A tryptophan in a helix, one residue from the end of the chain, stood out among the mostly polar strand and loop residues of this site. The target was a DUF4087 domain-containing protein from Burkholderiaceae, possibly just one domain of it, and the binder was a 119-residue nanobody. Every structure and ranking here came from computer prediction, with no assay behind it.

Target: MKNITIATALLSALLATTTSAHAETRCGWLQNGGTHGLDLFDRDGDWQIIGNNTAGNDAPPGFDQHMPATDEGRSCGCLTVDTNKATHRITRIYKGKLIPIQKCQADPSLKQWN

Starting nanobody: QVQLAETGGGLVQPGGARTLSCAASESVAGFLRIGWYRQAPGKPRELVAEIGLMGGINYGDSLKGRFTISRDNAANTVNLQMNNLAPEDTALYYCNAIVLRNPGSYDYWGQGTQVTVSS

Modelled complex:
Amino acid sequence: MKNITIATALLSALLATTTSAHAETRCGWLQNGGTHGLDLFDRDGDWQIIGNNTAGNDAPPGFDQHMPATDEGRSCGCLTVDTNKATHRITRIYKGKLIPIQKCQADPSLKQWN
Amino acid sequence: QVQLAETGGGLVQPGGARTLSCAASESVAGFLRIGWYRQAPGKPRELVAEIGLMGGINYGDSLKGRFTISRDNAANTVNLQMNNLAPEDTALYYCNAIVLRNPGSYDYWGQGTQVTVSS
């Protein structure tokens, strides 16, 4: 009698989220460290905008046109950006604005940054 | 205060390799940035490599490919592996950390460790 063995191939779910960053709006703390760089702290972590760069300009495209001016310290803002998720960097800025600081202070998703 | 202590400097022949280590008095996993700078005689201090809070790595423009930075959270160190060393790599190498202290950030520096590449 023939033995028919049905091998169930485990098809690993191909959840390849290799999609490059899409323009997205991120809101949170804009941390201006002066010469130490500029970061956006949001619910997903620390997004580097400008690093410690003594050799040249590493600001992303759109910075000069769209990044709101900040003083050293913290501001609250929203940026529409591209990101690199693997390096946790902002790679392009399309729009940016400051919002009232109370919005960040009251946001429970930002509690890790207190 | 965060204290940073560098080890691993010394005299190295051209083409040689060396690992520098920076031990921190606080958890390196929590630093906004931690890494290495260097200063050769008569030159400005320059970035060698740094690791951000979320693990992103920046290398100085002239150093990419020969140097590798890593963070060892268990040992509480940040290490710089330097390969194929040349006389132009002779410098005082500093550990630097940027630490978030709401509302601001503060930087801390080690005293440095000398790397000398000579024939």
């Amino acid at each position: 009698m023939k033995n028919i063995t049905i091998a169930t191939a485990l098809l690993s779910a191909l959840l390849a989220t290799t999609t490059s960053a899409h323009a997205e709006t991120r809101c949170g703390w804009l941390q201006n460290g002066g010469t130490h760089g500029l970061d956006l702290f949001d619910r997903d972590g620390d997004w580097q905008i400008i690093g410690n760069n003594t050799a040249g300009n590493d600001a992303p495209p759109g910075f000069d046109q769209h990044m709101p001016a900040t003083d050293e310290g913290r501001s609250c803002g929203c940026l529409t950006v591209d990101t690199n998720k693997a390096t946790h960097r902002i790679t392009r800025i399309y729009k940016g604005k400051l919002i009232p600081i109370q919005k960040c202070q009251a946001d429970p998703s930002l509690k890790q940054w207190n | 205060q965060v204290q940073l202590a560098e080890t691993g400097g010394g005299l190295v022949q051209p083409g040689g390799a060396r690992t520098l280590s920076c031990a921190a008095s606080e958890s390196v996993a929590g630093f906004l940035r931690i890494g290495w700078y260097r200063q050769a005689p008569g030159k400005p201090r320059e970035l060698v490599a740094e690791i951000g809070l979320m693990g992103g790595i920046n290398y100085g423009d002239s150093l990419k490919g020969r140097f590798t930075i890593s963070r060892d959270n268990a040992a509480n160190t940040v290490n710089l592996q330097m390969n194929n060393l040349a006389p132009e790599d002779t410098a005082l190498y500093y550990c630097n950390a940027i630490v978030l202290r709401n509302p601001g950030s503060y930087d801390y520096w080690g005293q440095g460790t000398q790397v000398t590449v000579s024939s």

Both chains were numbered sequentially, without an antibody scheme. At the start, the binder's Arg33 formed a salt bridge with target Asp39, and its Leu32, Leu53 and Leu100 lay against target Phe41 or Trp113, the tryptophan near the chain's end. Each trial made replacements in the current lead and was compared with it.

In trial 1, M54I+N96H+G104N ranked far worse. Binder Met54 had rested against target Gly45, Asp46 and His88, while Asn96 and Gly104 had only grazed the target. The variant could not be placed reliably. A branched isoleucine may have fitted less well than flexible methionine, but no replacement was tested alone.

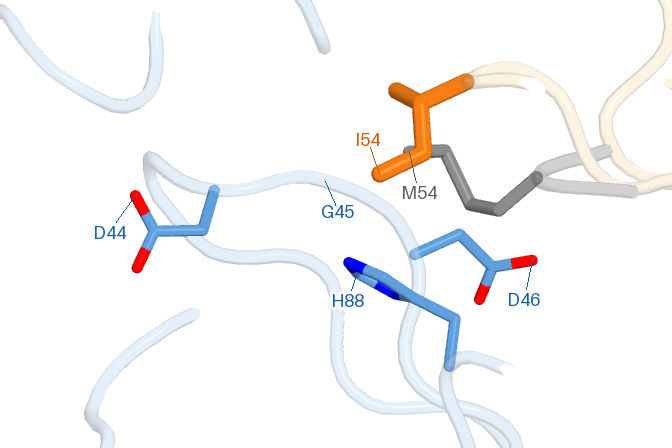
M54I beside target Asp44, Gly45, Asp46 and His88, with the old side chain gray, the new one orange and target residues blue. Here and below, any dashes link polar atoms that lie close in one sampled model; the discussion ignores those that don't recur across predictions.

With P103W+S105Q in trial 2, the modelled interface improved, and the variant became the current lead. In CDR3, Pro103 had offered a backbone hydrogen bond to target Gln31, whereas the broad tryptophan ring lay against target Trp29, Arg74 and Trp113. The longer Gln105 reached target His36, where serine had only brushed Gln31 and Gly33.

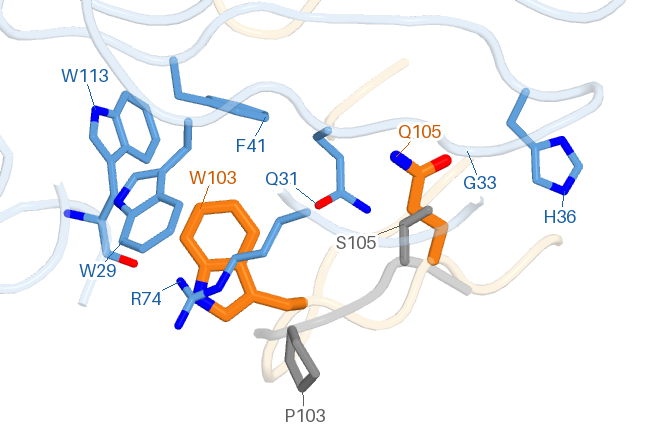
P103W+S105Q with target Trp29, Gln31, His36, Arg74 and Trp113.

W103P, in trial 3, ranked far worse. Proline restored the backbone bond to target Gln31 but gave up the ring's packing, and binder Arg33 and Glu50 lost hydrogen bonds to target His36 and Asn52, respectively. With glutamine at binder position 105, the tryptophan evidently mattered.

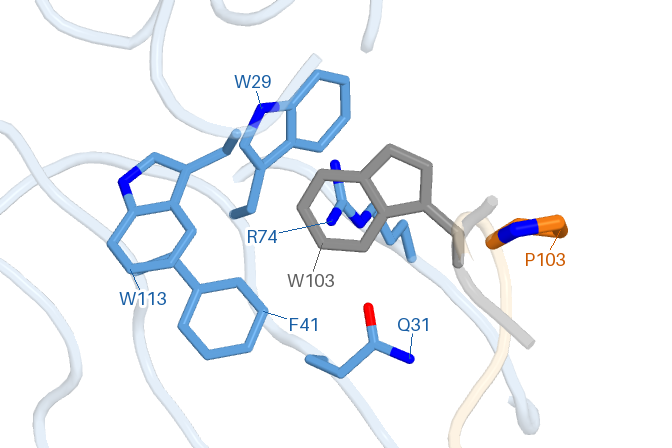
W103P with target Trp29, Gln31, Phe41, Arg74 and Trp113.

Trial 4's L53V was less likely to bind, by the model. Leu53 in CDR2 had packed against target Asp46 and Trp113, and the shorter valine hardly reached either. Binder Arg33 also lost its hydrogen bond to the target His36 backbone. New packing elsewhere apparently did not compensate.

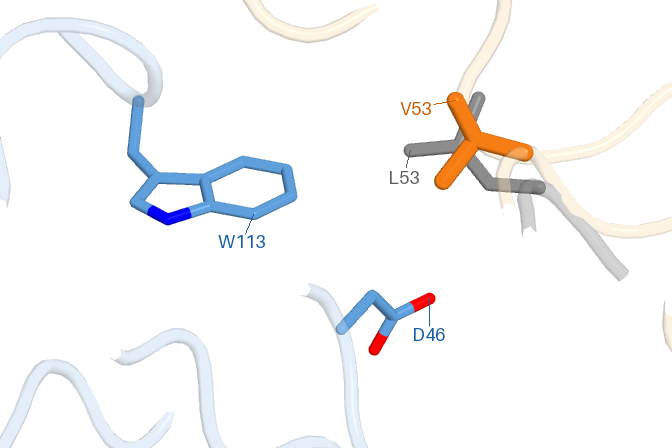
L53V with target Asp46 and Trp113.

The modelled interface deteriorated sharply with R33S+E50H+D107T in trial 5. Binder Arg33 had paired with target Asp39, bonded to the His36 backbone and packed against Gln48 and Asn52. Binder Glu50 had bonded to target Asn52, and Asp107 had touched target His36. No dependable pose remained. Serine lacks arginine's reach and charge, a plausible cause, though the other replacements could have contributed.

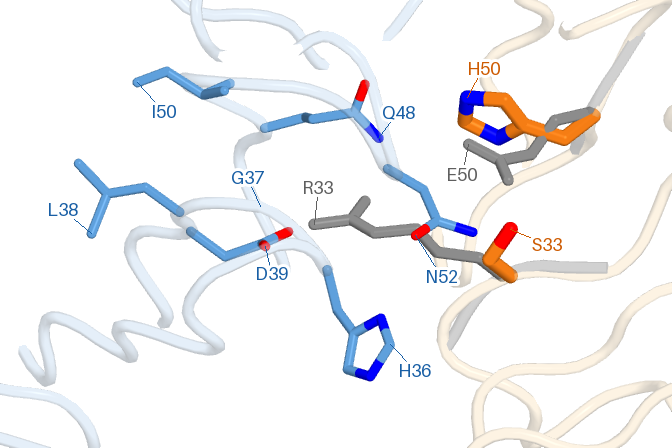
R33S and E50H, laid onto the earlier design's pose, with target His36, Asp39, Gln48 and Asn52.

R33H+I98G was expected to reduce affinity greatly in trial 6. Histidine, shorter and mostly uncharged, was a poor substitute for the salt bridge to target Asp39, and glycine removed the CDR3 side chain that had covered target His36 and Asn52. Either loss might explain why the model found no convincing complex.

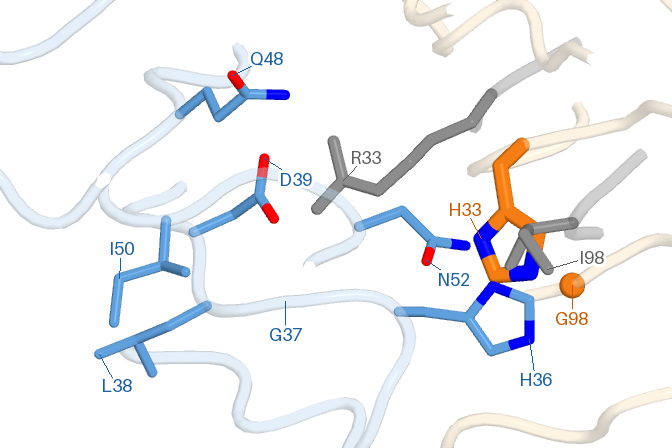
R33H+I98G with target His36, Asp39, Gln48 and Asn52.

In trial 7, Q105T ranked better and became the current lead. Glutamine had simply leaned on target His36. Threonine kept that contact, added a hydrogen bond to it and packed against target Gly33, while binder Trp103 settled against target Gln31. A compact side chain with both a hydroxyl and a methyl group seemed to suit this spot.

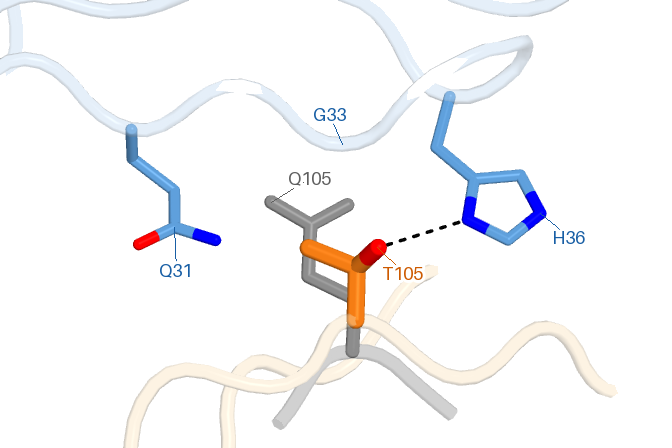
Q105T with target Gln31, Gly33 and His36.

Trial 8, R33N+L53H+N96G, was much less likely to bind, by the model. It removed the binder's charge opposite target Asp39, put a polar ring where leucine had met target Asp46 and Trp113, and deleted the amide that by then bonded to target Asn52. The pose became uncertain, and the effects could not be separated.

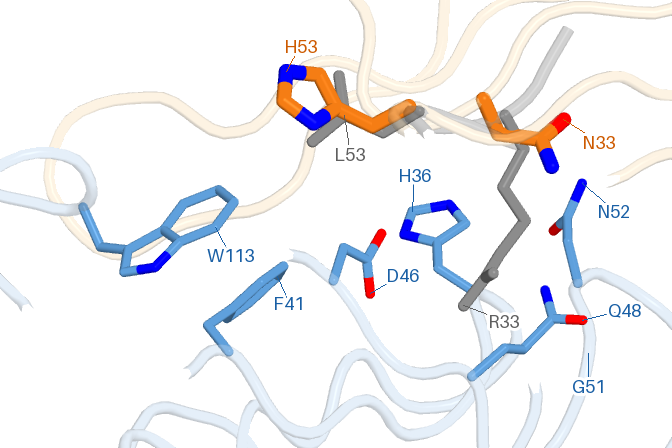
R33N and L53H with target His36, Asp46, Gln48, Asn52 and Trp113.

A29S+F31M left the ranking about the same in trial 9 and was not kept. Neither CDR1 position touched the target steadily, before or after. Binder Trp103 lost its packing against target Gln31 and Trp113 at no evident cost.

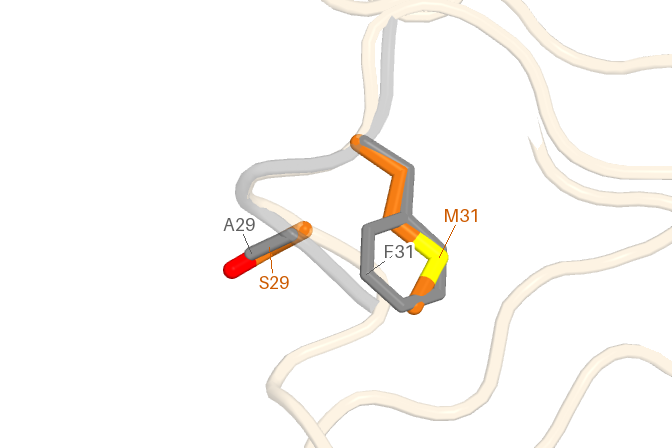
A29S+F31M, with no target residue near enough to draw.

With L53F in trial 10, the modelled interface deteriorated severely, leaving no trustworthy pose. Phenylalanine is hydrophobic like leucine, but its rigid ring may have been too bulky beside target Asp46 and Trp113. Together with the valine result, this suggested a narrow size preference.

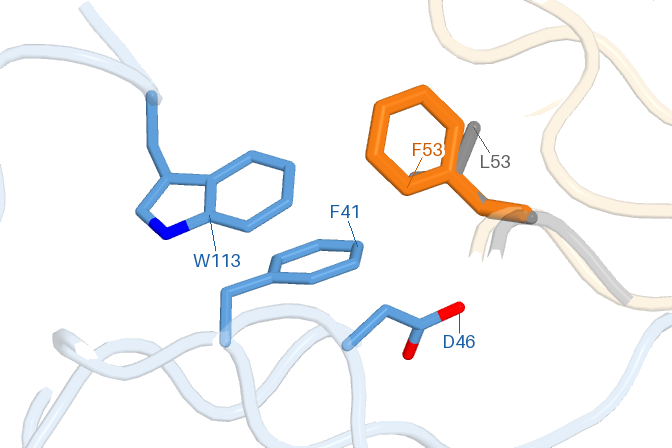
L53F with target Phe41, Asp46 and Trp113.

G30S, in trial 11, ranked about level with the current lead, which stayed. Neither glycine nor serine made lasting contact from this CDR1 position, and binder Trp103 slipped off target Gln31 without apparent penalty.

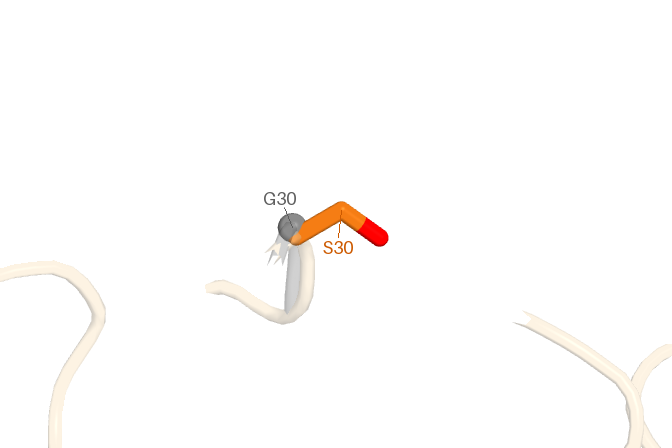
G30S, with no target residue in range.

In trial 12, F31M alone left predicted binding essentially unchanged and was set aside. Methionine, like phenylalanine, had no steady partner on the target. Binder Trp103 again lost its contact with target Gln31.

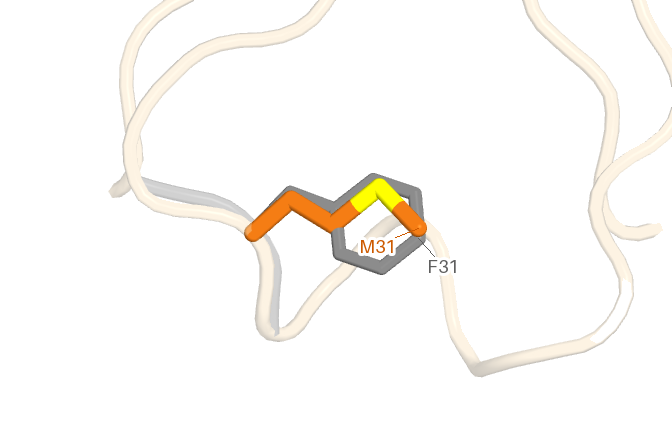
F31M, with no target residue close enough to show.

Trial 13's A29S+F31M+W103P ranked better and became the current lead. The CDR1 residues still made no steady contact. Proline kept the backbone bond to target Gln31 and surrendered tryptophan's extensive packing, but neighbouring binder Asn102 now packed against and hydrogen-bonded to target Arg74. Binder Thr105 exchanged contact with target Gly33 for Gln31.

Since the CDR1 pair alone had been neutral, proline appeared to make the difference, perhaps by letting Asn102 reach the arginine. Yet the same replacement had ranked far worse in trial 3. Its value therefore seemed to depend on Thr105, the CDR1 pair or both.

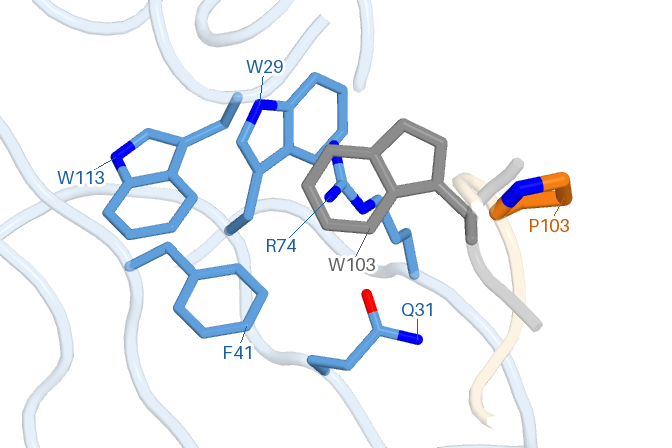
W103P with target Trp29, Gln31, Phe41, Arg74 and Trp113.

L32F was expected to reduce affinity sharply in trial 14. Leu32 in CDR1 had packed against target Phe41, and with phenylalanine the binder could no longer be positioned with confidence. Aromatic rings often pair well, but there may have been no room for another here.

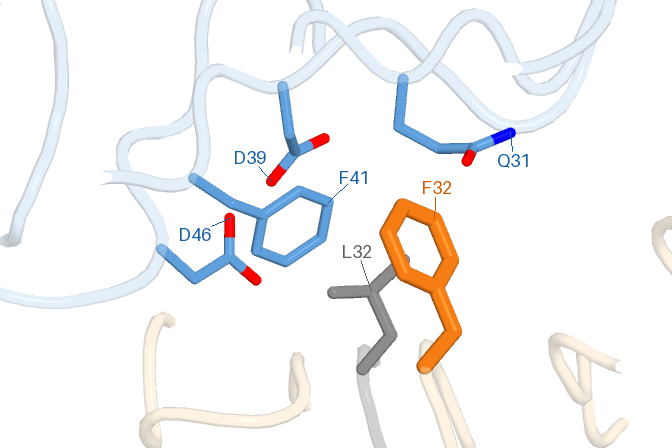
L32F with target Gln31, Asp39, Phe41 and Asp46.

In trial 15, L32N+N58L ranked far worse. Asn32 traded hydrophobic packing on target Phe41 for a hydrogen bond to target Asp46. In CDR2, Leu58 could not make asparagine's hydrogen bonds to target Gln48 and Arg89, and binder Asn102 lost its bond to target Arg74. Both replacements reversed a side chain's polarity, and either could have been responsible.

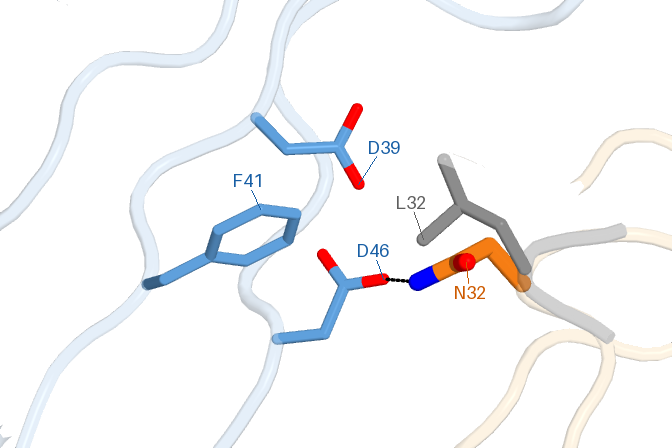
L32N with target Asp39, Phe41 and Asp46.

The modelled interface deteriorated greatly with G56D+N58V in trial 16. Binder Asp56, like the glycine before it, only skimmed target Thr87, while Val58 lost the bonds to target Gln48 and Arg89. The pose shifted, and binder Thr105 stopped hydrogen-bonding to target His36. Losing the amide was a plausible cause, though glycine may also have been needed for the loop's shape.

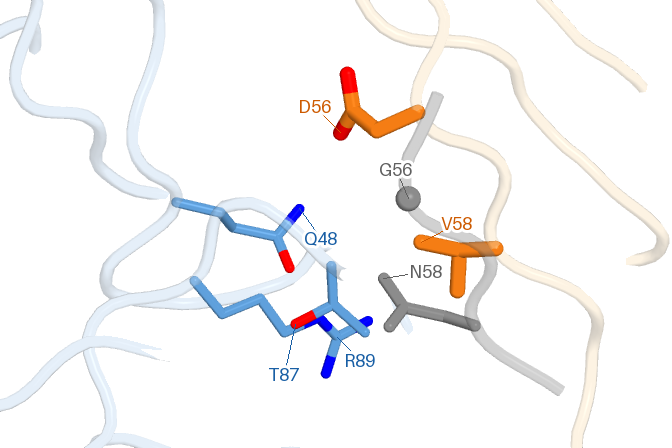
G56D+N58V with target Gln48, Thr87 and Arg89.

Trial 17, L32V+R33N+T105I, was far less likely to bind, by the model. It shortened the side chain facing target Phe41, removed the charge facing target Asp39 and took away the hydroxyl beside target His36. No credible pose emerged to show which loss mattered most.

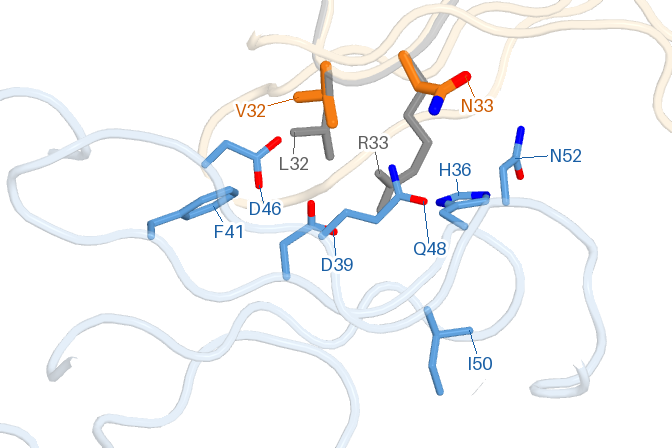
L32V and R33N, laid onto the earlier design's pose, with target His36, Asp39, Phe41 and Asp46.

The best design overall came from trial 13. It differed from the start by A29S+F31M+S105T, ranked far better and had a confidently predicted interface.

Final nanobody: QVQLAETGGGLVQPGGARTLSCAASESVSGMLRIGWYRQAPGKPRELVAEIGLMGGINYGDSLKGRFTISRDNAANTVNLQMNNLAPEDTALYYCNAIVLRNPGTYDYWGQGTQVTVSS

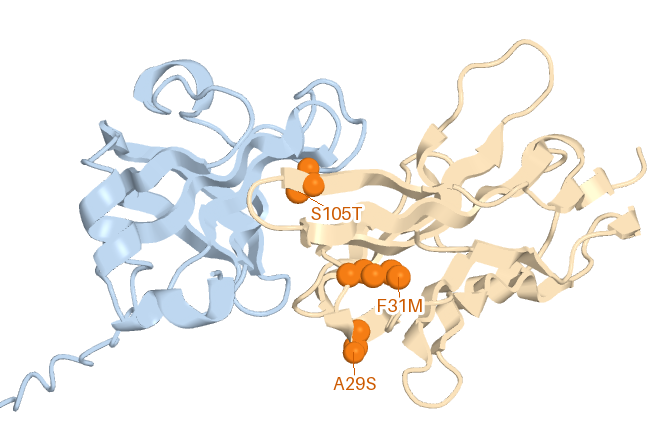
The final complex, with the target pale blue, the binder pale orange and side chains that differ from the start as orange spheres.

For this target, the predictions favored medium-sized hydrophobic side chains against its aromatic residues: binder Leu32 on target Phe41, Leu53 on target Trp113, and the untested Leu100 on both. Phenylalanine at 32 or 53 and valine at 53 were changes to avoid.

Around that patch, they favored polar partners: binder Arg33 for target Asp39, Asn58 for target Gln48 and Arg89, and Thr105 for target His36. Every variant lacking Arg33 or Asn58 ranked far worse, though always with other replacements present. Binder Tyr37, Glu50 and Asn96 supplied hydrogen bonds to target Asn52. Binder positions 29 to 31 tolerated the changes tried. Position 103 depended on its surroundings: tryptophan was preferred alongside Gln105, and proline in the final design, where binder Asn102 engaged target Arg74.